Client: Which surface of the target does this antibody Fv cover?

Consultant: It covers several strands and neighbouring loops of a type II toxin-antitoxin system RelE family toxin from Corynebacterium. The structures and binding effects here, however believable, are computed rather than measured.

Client: These are the sequences, numbered sequentially along each chain rather than by an antibody scheme.

Target: MNLRPSVAWQIEFSPRARKAVRRLDKQVQRRLFQVLGDLSRLNDPRVRGKALVGGMSGLWRWRVGDYRVIAEIQDDTVTVLVVDVGHRGEIYR

Starting antibody: VH: QVQLVQSGAEVKKPGASVKVSCKASGYTFTNQYIHWVRQAPGQGLEWMGRIKPTYGVIKYAPRLQDRVTMTRDTSTSTVYMELSSLRSEDTAVYYCASGRGTIEYWGQGTTVTVSS VL: DVVMTQSPLSLPVTLGQPASISCKSSQSLLGRPGKNLLNWFQQRPGQSPRRLIYQASKRAPGVPDRFSGSGSGTDFTLKISRVEAEDVGVYYCLQVVQLPQLFGQGTRLEIK

In silico complex, binder last:
């Protein structure tokens, strides 16, 4: 059943984020892409994320187990640009 | 208030490369995509690609991806487009254009002529 | 790729009369939340393009109200209610829903 006539959010990765994803265990990668796929189908991916503050103001984050995905949400082109992925203990430096 | 100023016209021989610059002023360089769009004489507009300087995110048009390179210099608010292995069909006006997600403002254009 | 098809490609119009330009996409341009991601540009002779319409129907700053855009999904129209001499040029639509961003072929508007 097709319940969504509008275009899904496109997911893009920065070079930094792409490199970070390649270094993840396969299980974490599968979980990450499942989470991103779920986000792409939402009307607004912000509803499952948290806005960042300070030096990361304007960015959003989502959880994938012990890992965090940081992205810029671009409404005018319906795009989520993932700028970083990393372990929760390291990514907010 | 927003301006995109491009480098001057170029005449090149087939097989050479050309590098066109685009300097942005009047806004925060880091919050914008810069697109490159070209227009052959008497023809329509062809999107060549875009760069988001903040994150170094680049996307090339598939037709040109083997020959086009886009770079940036954030200290001078300048982006560059280099097209290699030039052919006569690459004769065109090359535009840079900026926007936060779409194309909003256009540079003045740079004429590149490829002839023997 | 999302292919854009404009019609007509050449549009001779009598000064003071209306003009209408069609743009059709090979896929829906309806983005979230419900925005049509279609822009219109004008290129006067010898000049760089300028944006006329964004989100299918919103006029860019400084664009006269004789220009209007309409449509949704795959079918879009740019209208000029009363053509003036300064409106001579080529008009392009652009989809911004998917990369590569593709322009229509252009519609050349001329005064008869």
């Amino acid at each position: 059943m097709n319940l969504r006539p509008s275009v899904a959010w496109q997911i893009e990765f920065s070079p930094r984020a792409r490199k970070a994803v390649r270094r993840l265990d396969k299980q974490v990668q599968r979980r990450l892409f499942q989470v991103l796929g779920d986000l792409s189908r939402l009307n607004d991916p912000r509803v499952r994320g948290k806005a960042l503050v300070g030096g990361m103001s304007g960015l959003w984050r989502w959880r994938v187990g012990d890992y965090r995905v940081i992205a810029e949400i671009q409404d005018d082109t319906v795009t989520v640009l993932v700028v970083d992925v990393g372990h929760r203990g390291e990514i907010y430096r | 208030q927003v301006q995109l100023v491009q480098s001057g016209a170029e005449v090149k021989k087939p097989g050479a490369s050309v590098k066109v610059s685009c300097k942005a002023s009047g806004y925060t360089f880091t919050n914008q995509y810069i697109h490159w769009v070209r227009q052959a004489p008497g023809q329509g507009l062809e999107w060549m690609g875009r760069i988001k300087p903040t994150y170094g995110v680049i996307k090339y048009a598939p037709r040109l991806q083997d020959r086009v390179t886009m770079t940036r210099d954030t200290s001078t608010s300048t982006v560059y487009m280099e097209l290699s292995s030039l052919r006569s069909e690459d004769t065109a006006v090359y535009y840079c254009a900026s926007g936060r997600g779409t194309i909003e403002y256009w540079g003045q254009g740079t004429t590149v002529t490829v002839s023997s | 790729d999302v292919v854009m098809t404009q019609s007509p490609l050449s549009l001779p119009v009598t000064l003071g009369q209306p003009a209408s330009i069609s743009c059709k996409s090979s896929q829906s341009l309806l983005g979230r939340p419900g925005k049509n991601l279609l822009n219109w540009f004008q290129q006067r002779p010898g000049q760089s393009p300028r944006r006329l319409i964004y989100q299918a129907s919103k006029r860019a700053p400084g664009v006269p109200d004789r220009f209007s855009g309409s449509g949704s999904g795959t079918d879009f129209t740019l209208k000029i209610s009363r053509v003036e001499a300064e409106d001579v040029g080529v008009y392009y639509c652009l989809q911004v829903v998917q990369l590569p961003q593709l322009f229509g072929q252009g519609t050349r508007l001329e005064i008869k």

What does light-chain G31L do?

Consultant: It ranks lower than the start. Glycine only grazes the target, whereas leucine in this CDR-L1 position packs against target W9 and V78. However, light-chain R32 loses its hold on target V7 and R41, so the branched side chain may displace its neighbour.

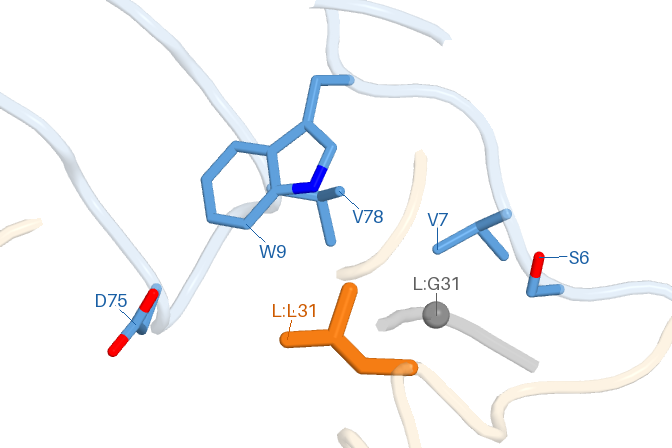
Light-chain G31L near target V7, W9 and V78, with the old side chain gray, the new one orange and target residues blue. Here and below, any dashes link polar atoms that lie close in one sampled model; a bond that most other predictions lack is treated as absent in the text.

Client: And light-chain G31A?

Consultant: This swap is predicted to strengthen binding, giving us a new lead. The methyl group rests on target V78, light-chain R32 gains a backbone hydrogen bond with target V7, and light-chain K35 forms a salt bridge with target D75. Alanine seems to add nonpolar contact without disturbing the loop.

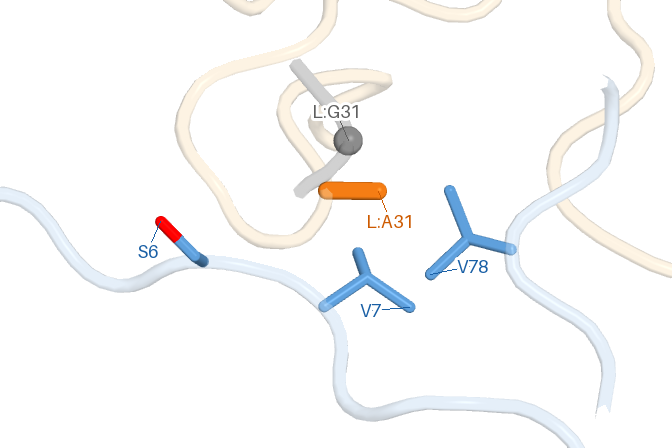
Light-chain G31A with target S6, V7 and V78.

Client: What about heavy-chain R50G/R100K/G101Y?

Consultant: The variant ranks below the current lead. R50 in CDR-H2 and R100 in CDR-H3 give up salt bridges to target E12 and D76, respectively. The tyrosine lies against target Q74 and D76, and heavy-chain K59 picks up target E12, but these gains apparently fall short.

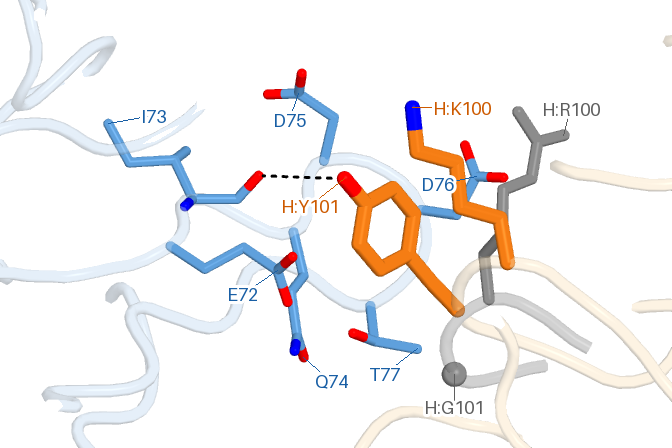
Heavy-chain G101Y and R100K near target Q74, D76 and T77.

Client: How does heavy-chain F29L with light-chain P33L/V96I fare?

Consultant: The predicted effect is positive, and all three swaps carry forward. In CDR-L1, proline touches only target N43, while leucine also reaches target W9, D44 and D75. Its backbone, which now has the NH that proline lacks, hydrogen-bonds to target N43. Heavy-chain position 29 makes no lasting contact, and light-chain I96 loosens against target T77, so P33L is the likeliest contributor, though it is not isolated.

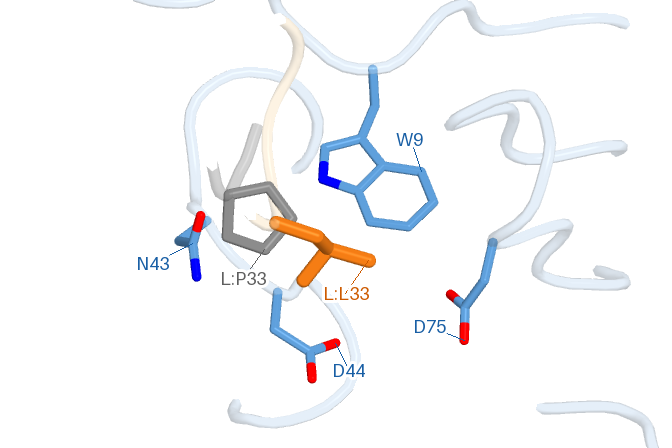
Light-chain P33L with target W9, N43, D44 and D75.

Client: And heavy-chain Q32E with light-chain A60S?

Consultant: The ranking is essentially unchanged, so the current lead stays. Neither position, in CDR-H1 and CDR-L2 respectively, holds a contact with the target before or after.

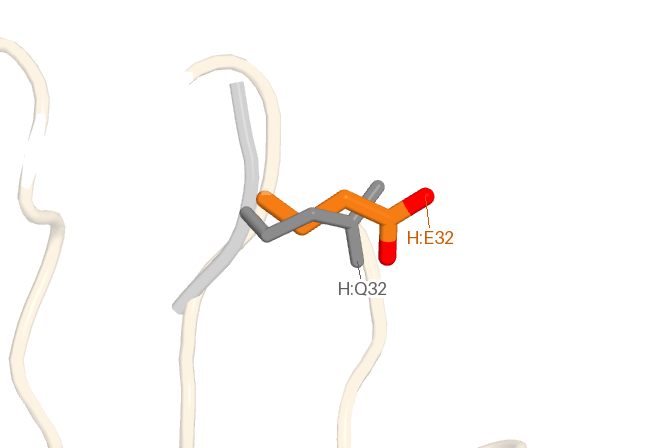
Heavy-chain Q32E, with no target residue close enough to draw.

Client: What happens with light-chain A60S/P100L?

Consultant: It ranks higher and becomes the current lead. Neither residue engages the target, but light-chain L99 now packs against target Q10 and E12, and heavy-chain V57 against target E12. Replacing the proline may let CDR-L3 settle differently, although that is an inference.

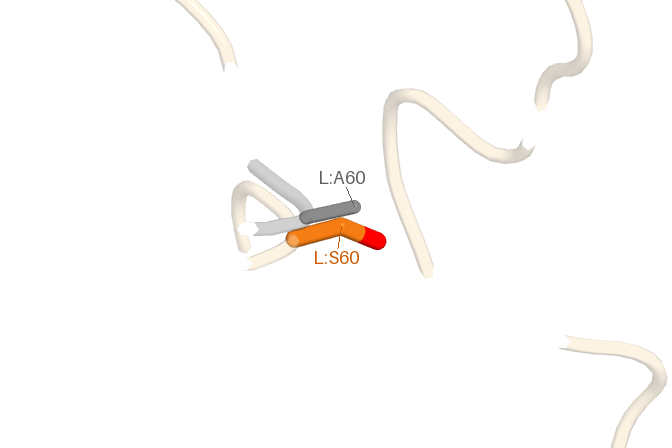
Light-chain A60S, with no target residue within drawing distance.

Client: And light-chain L37A/I96V?

Consultant: The pair is predicted to weaken binding. L37 in CDR-L1 covers target T77 and V78, whereas alanine only brushes target D76, and light-chain K35 loses its packing too. The valine regains target T77, but probably cannot replace the leucine's nonpolar surface.

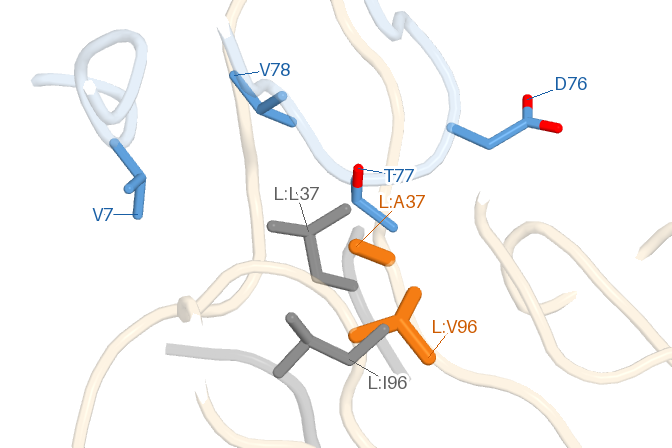
Light-chain L37A and I96V near target D76, T77 and V78.

Client: What about light-chain L30N/L37D?

Consultant: It ranks far lower. The asparagine gains contact with target V7, but the aspartate gives up packing on target T77 and V78 and brings negative charge near target D76, a plausible repulsion. Light-chain R32 also loses hydrogen bonds to the backbone of target V7 and R41.

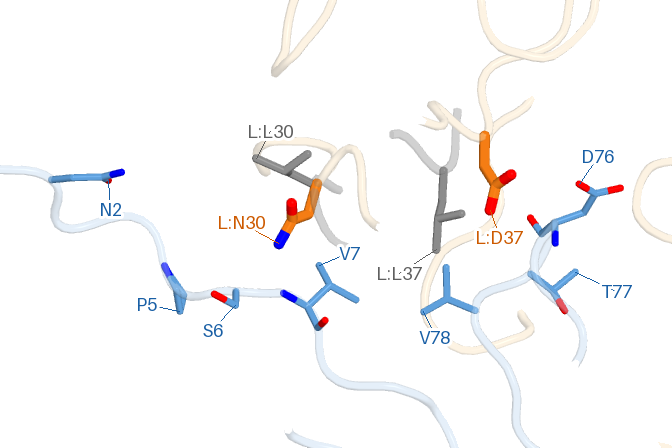
Light-chain L30N and L37D near target V7, D76, T77 and V78.

Client: And heavy-chain V57I/I58T with light-chain R32S?

Consultant: The predicted effect is strongly negative. Both CDR-H2 positions keep their contacts. Light-chain R32 stretches across target A8, W9, R41 and N43, hydrogen-bonding to the backbone of target R41 and L42. Serine hydrogen-bonds to target W9 but drops target A8, R41 and L42, so lost reach is the likeliest explanation.

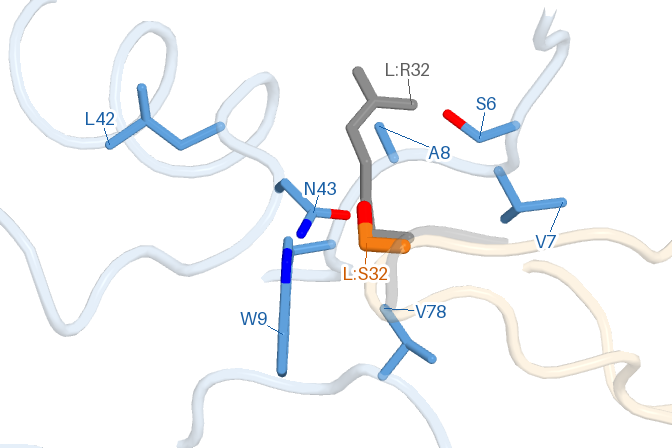
Light-chain R32S near target A8, W9, L42 and N43.

Client: How about heavy-chain R50T with light-chain L33N?

Consultant: This variant ranks lower. Threonine cannot keep the salt bridge to target E12, which again passes to heavy-chain K59. The asparagine keeps target W9 and hydrogen-bonds to the backbone of target D75, but leaves target N43 and D44. Either loss could matter.

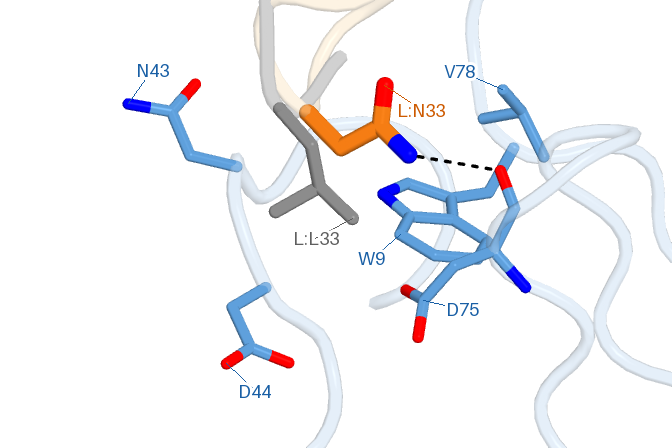
Light-chain L33N with target W9, N43, D44, D75 and V78.

Client: And heavy-chain N31Y with light-chain L29F?

Consultant: They are predicted to weaken binding greatly. Only a glancing contact with target E72 is lost directly, at the heavy-chain position, which does not explain the drop. Light-chain A31 and R32 lose contacts as well, so the phenylalanine may distort CDR-L1.

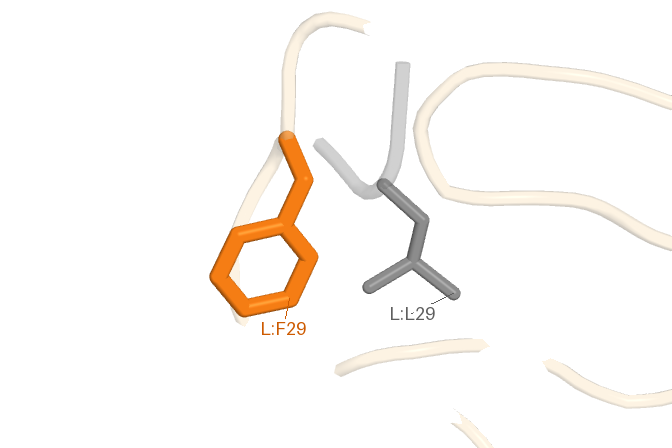
Light-chain L29F, with the old binder laid onto the new pose and no target residue close enough to draw.

Client: What does heavy-chain T102D with light-chain R32K/L37V do?

Consultant: It ranks below the current lead. Lysine keeps most of the arginine's contacts, though not the hydrogen bond to target L42. Valine merely skims target T77 and V78, and the CDR-H3 aspartate adds negative charge near an acidic target loop. The three effects cannot be separated.

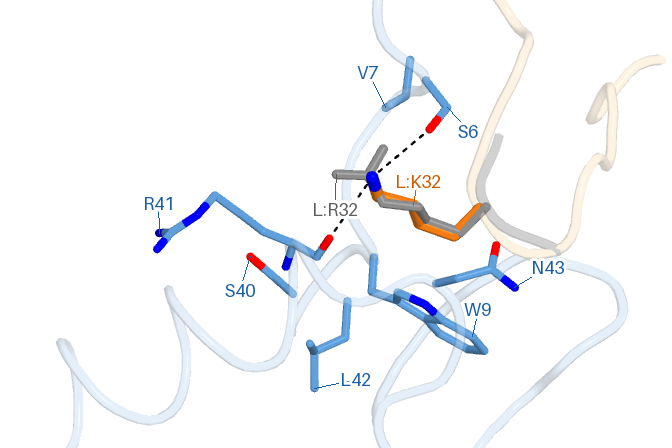
Light-chain R32K near target S6, V7, W9, R41, L42 and N43.

Client: And light-chain A31Y/R32E?

Consultant: The predicted effect is about neutral, and the current lead stands. Tyrosine extends contact from target V78 to V7 and Q10. Glutamate loses the hydrogen bonds to target R41 and L42, yet still lies along target A8, W9 and N43, while CDR-L3 gains hydrogen bonds to target Q10. Gains may offset losses, so in this pairing neither a small residue at light-chain 31 nor a positive charge at 32 looks essential.

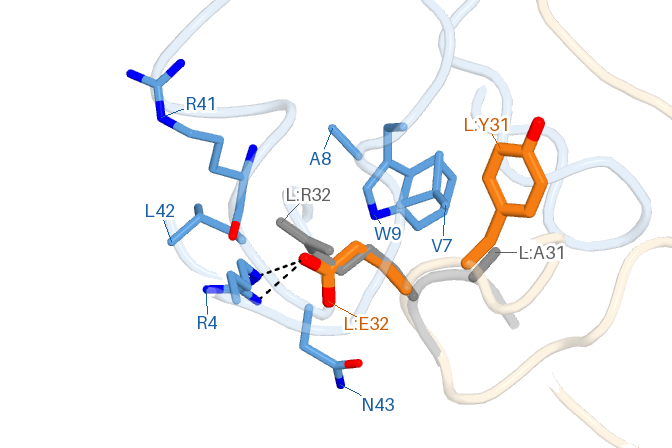
Light-chain R32E and A31Y near target V7, A8, W9, R41 and N43.

Client: What about heavy-chain Y33N/T102Y with light-chain A31S?

Consultant: The predicted effect is negative. Heavy-chain Y33 in CDR-H1 both packs against and hydrogen-bonds to target Q74, and the shorter asparagine does neither. The new tyrosine meets target D76 and the serine keeps target V78, but light-chain R32 and L33 lose hydrogen bonds. Losing target Q74 may be part of the cost.

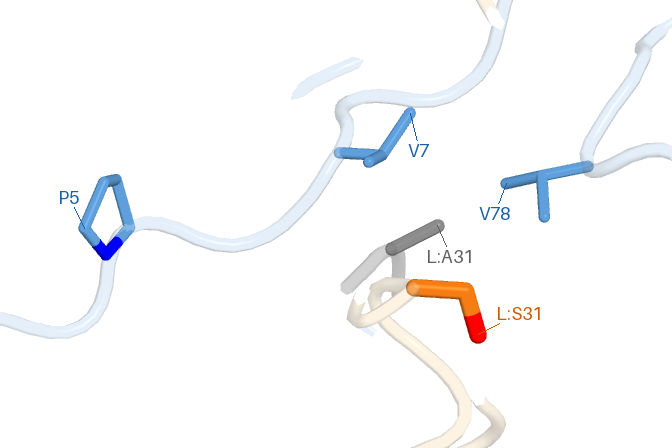
Light-chain A31S with target P5, V7 and V78.

Client: And light-chain L33V/L99S?

Consultant: It ranks much lower. Valine retains only target W9, giving up target N43, D44 and D75. Serine trades packing across target Q10, E12 and T79 for a hydrogen bond to E12. Both swaps shrink a leucine, suggesting that broad contact matters at one or both positions.

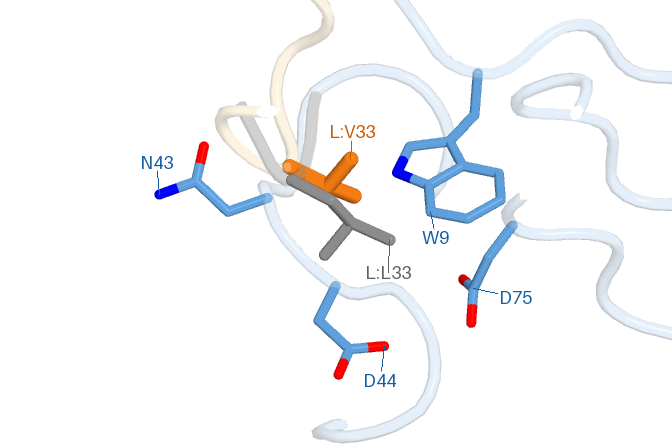
Light-chain L33V with target W9, N43, D44 and D75.

Client: Which design is best overall?

Consultant: The one with heavy-chain F29L and light-chain G31A/P33L/A60S/V96I/P100L. It ranks far higher than the start, with a confidently predicted interface.

Its sequence: VH: QVQLVQSGAEVKKPGASVKVSCKASGYTLTNQYIHWVRQAPGQGLEWMGRIKPTYGVIKYAPRLQDRVTMTRDTSTSTVYMELSSLRSEDTAVYYCASGRGTIEYWGQGTTVTVSS VL: DVVMTQSPLSLPVTLGQPASISCKSSQSLLARLGKNLLNWFQQRPGQSPRRLIYQASKRSPGVPDRFSGSGSGTDFTLKISRVEAEDVGVYYCLQIVQLLQLFGQGTRLEIK

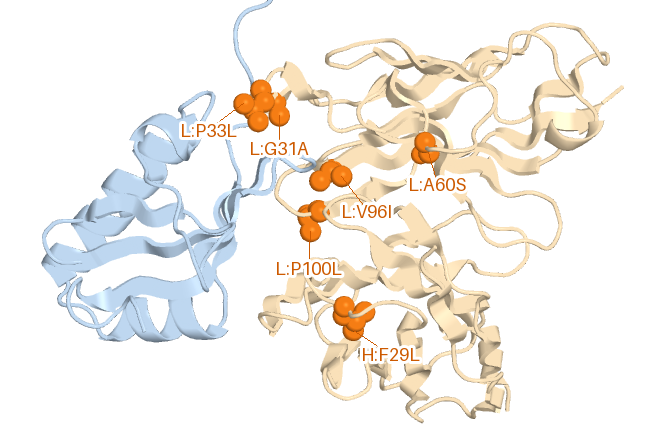
The whole final complex, with the target pale blue, the binder pale orange and side chains that differ from the start as orange spheres.

Client: So what does this target want from a binder?

Consultant: The predictions favor a light-chain CDR-L1 that fits closely: alanine at 31 against target V78, a long side chain such as arginine at 32 along target A8, W9 and N43, leucine at 33 over target W9, N43 and D44, and leucine at 37 on target T77 and V78. Light-chain L99 adds packing across target Q10, E12 and T79. On the heavy chain, they favor keeping R50 paired with target E12 and Y33 on target Q74. Heavy-chain K52 with target E72, and Y55 and V57 on target L81, round out the interface.

They disfavor leucine at light-chain 31, shortening the contacting leucines or light-chain R32, and acidic residues near target D76. Bulkier residues at light-chain 29 are also suspect. Only the swaps at light-chain 31 appear singly, so the other preferences are inferred from combinations.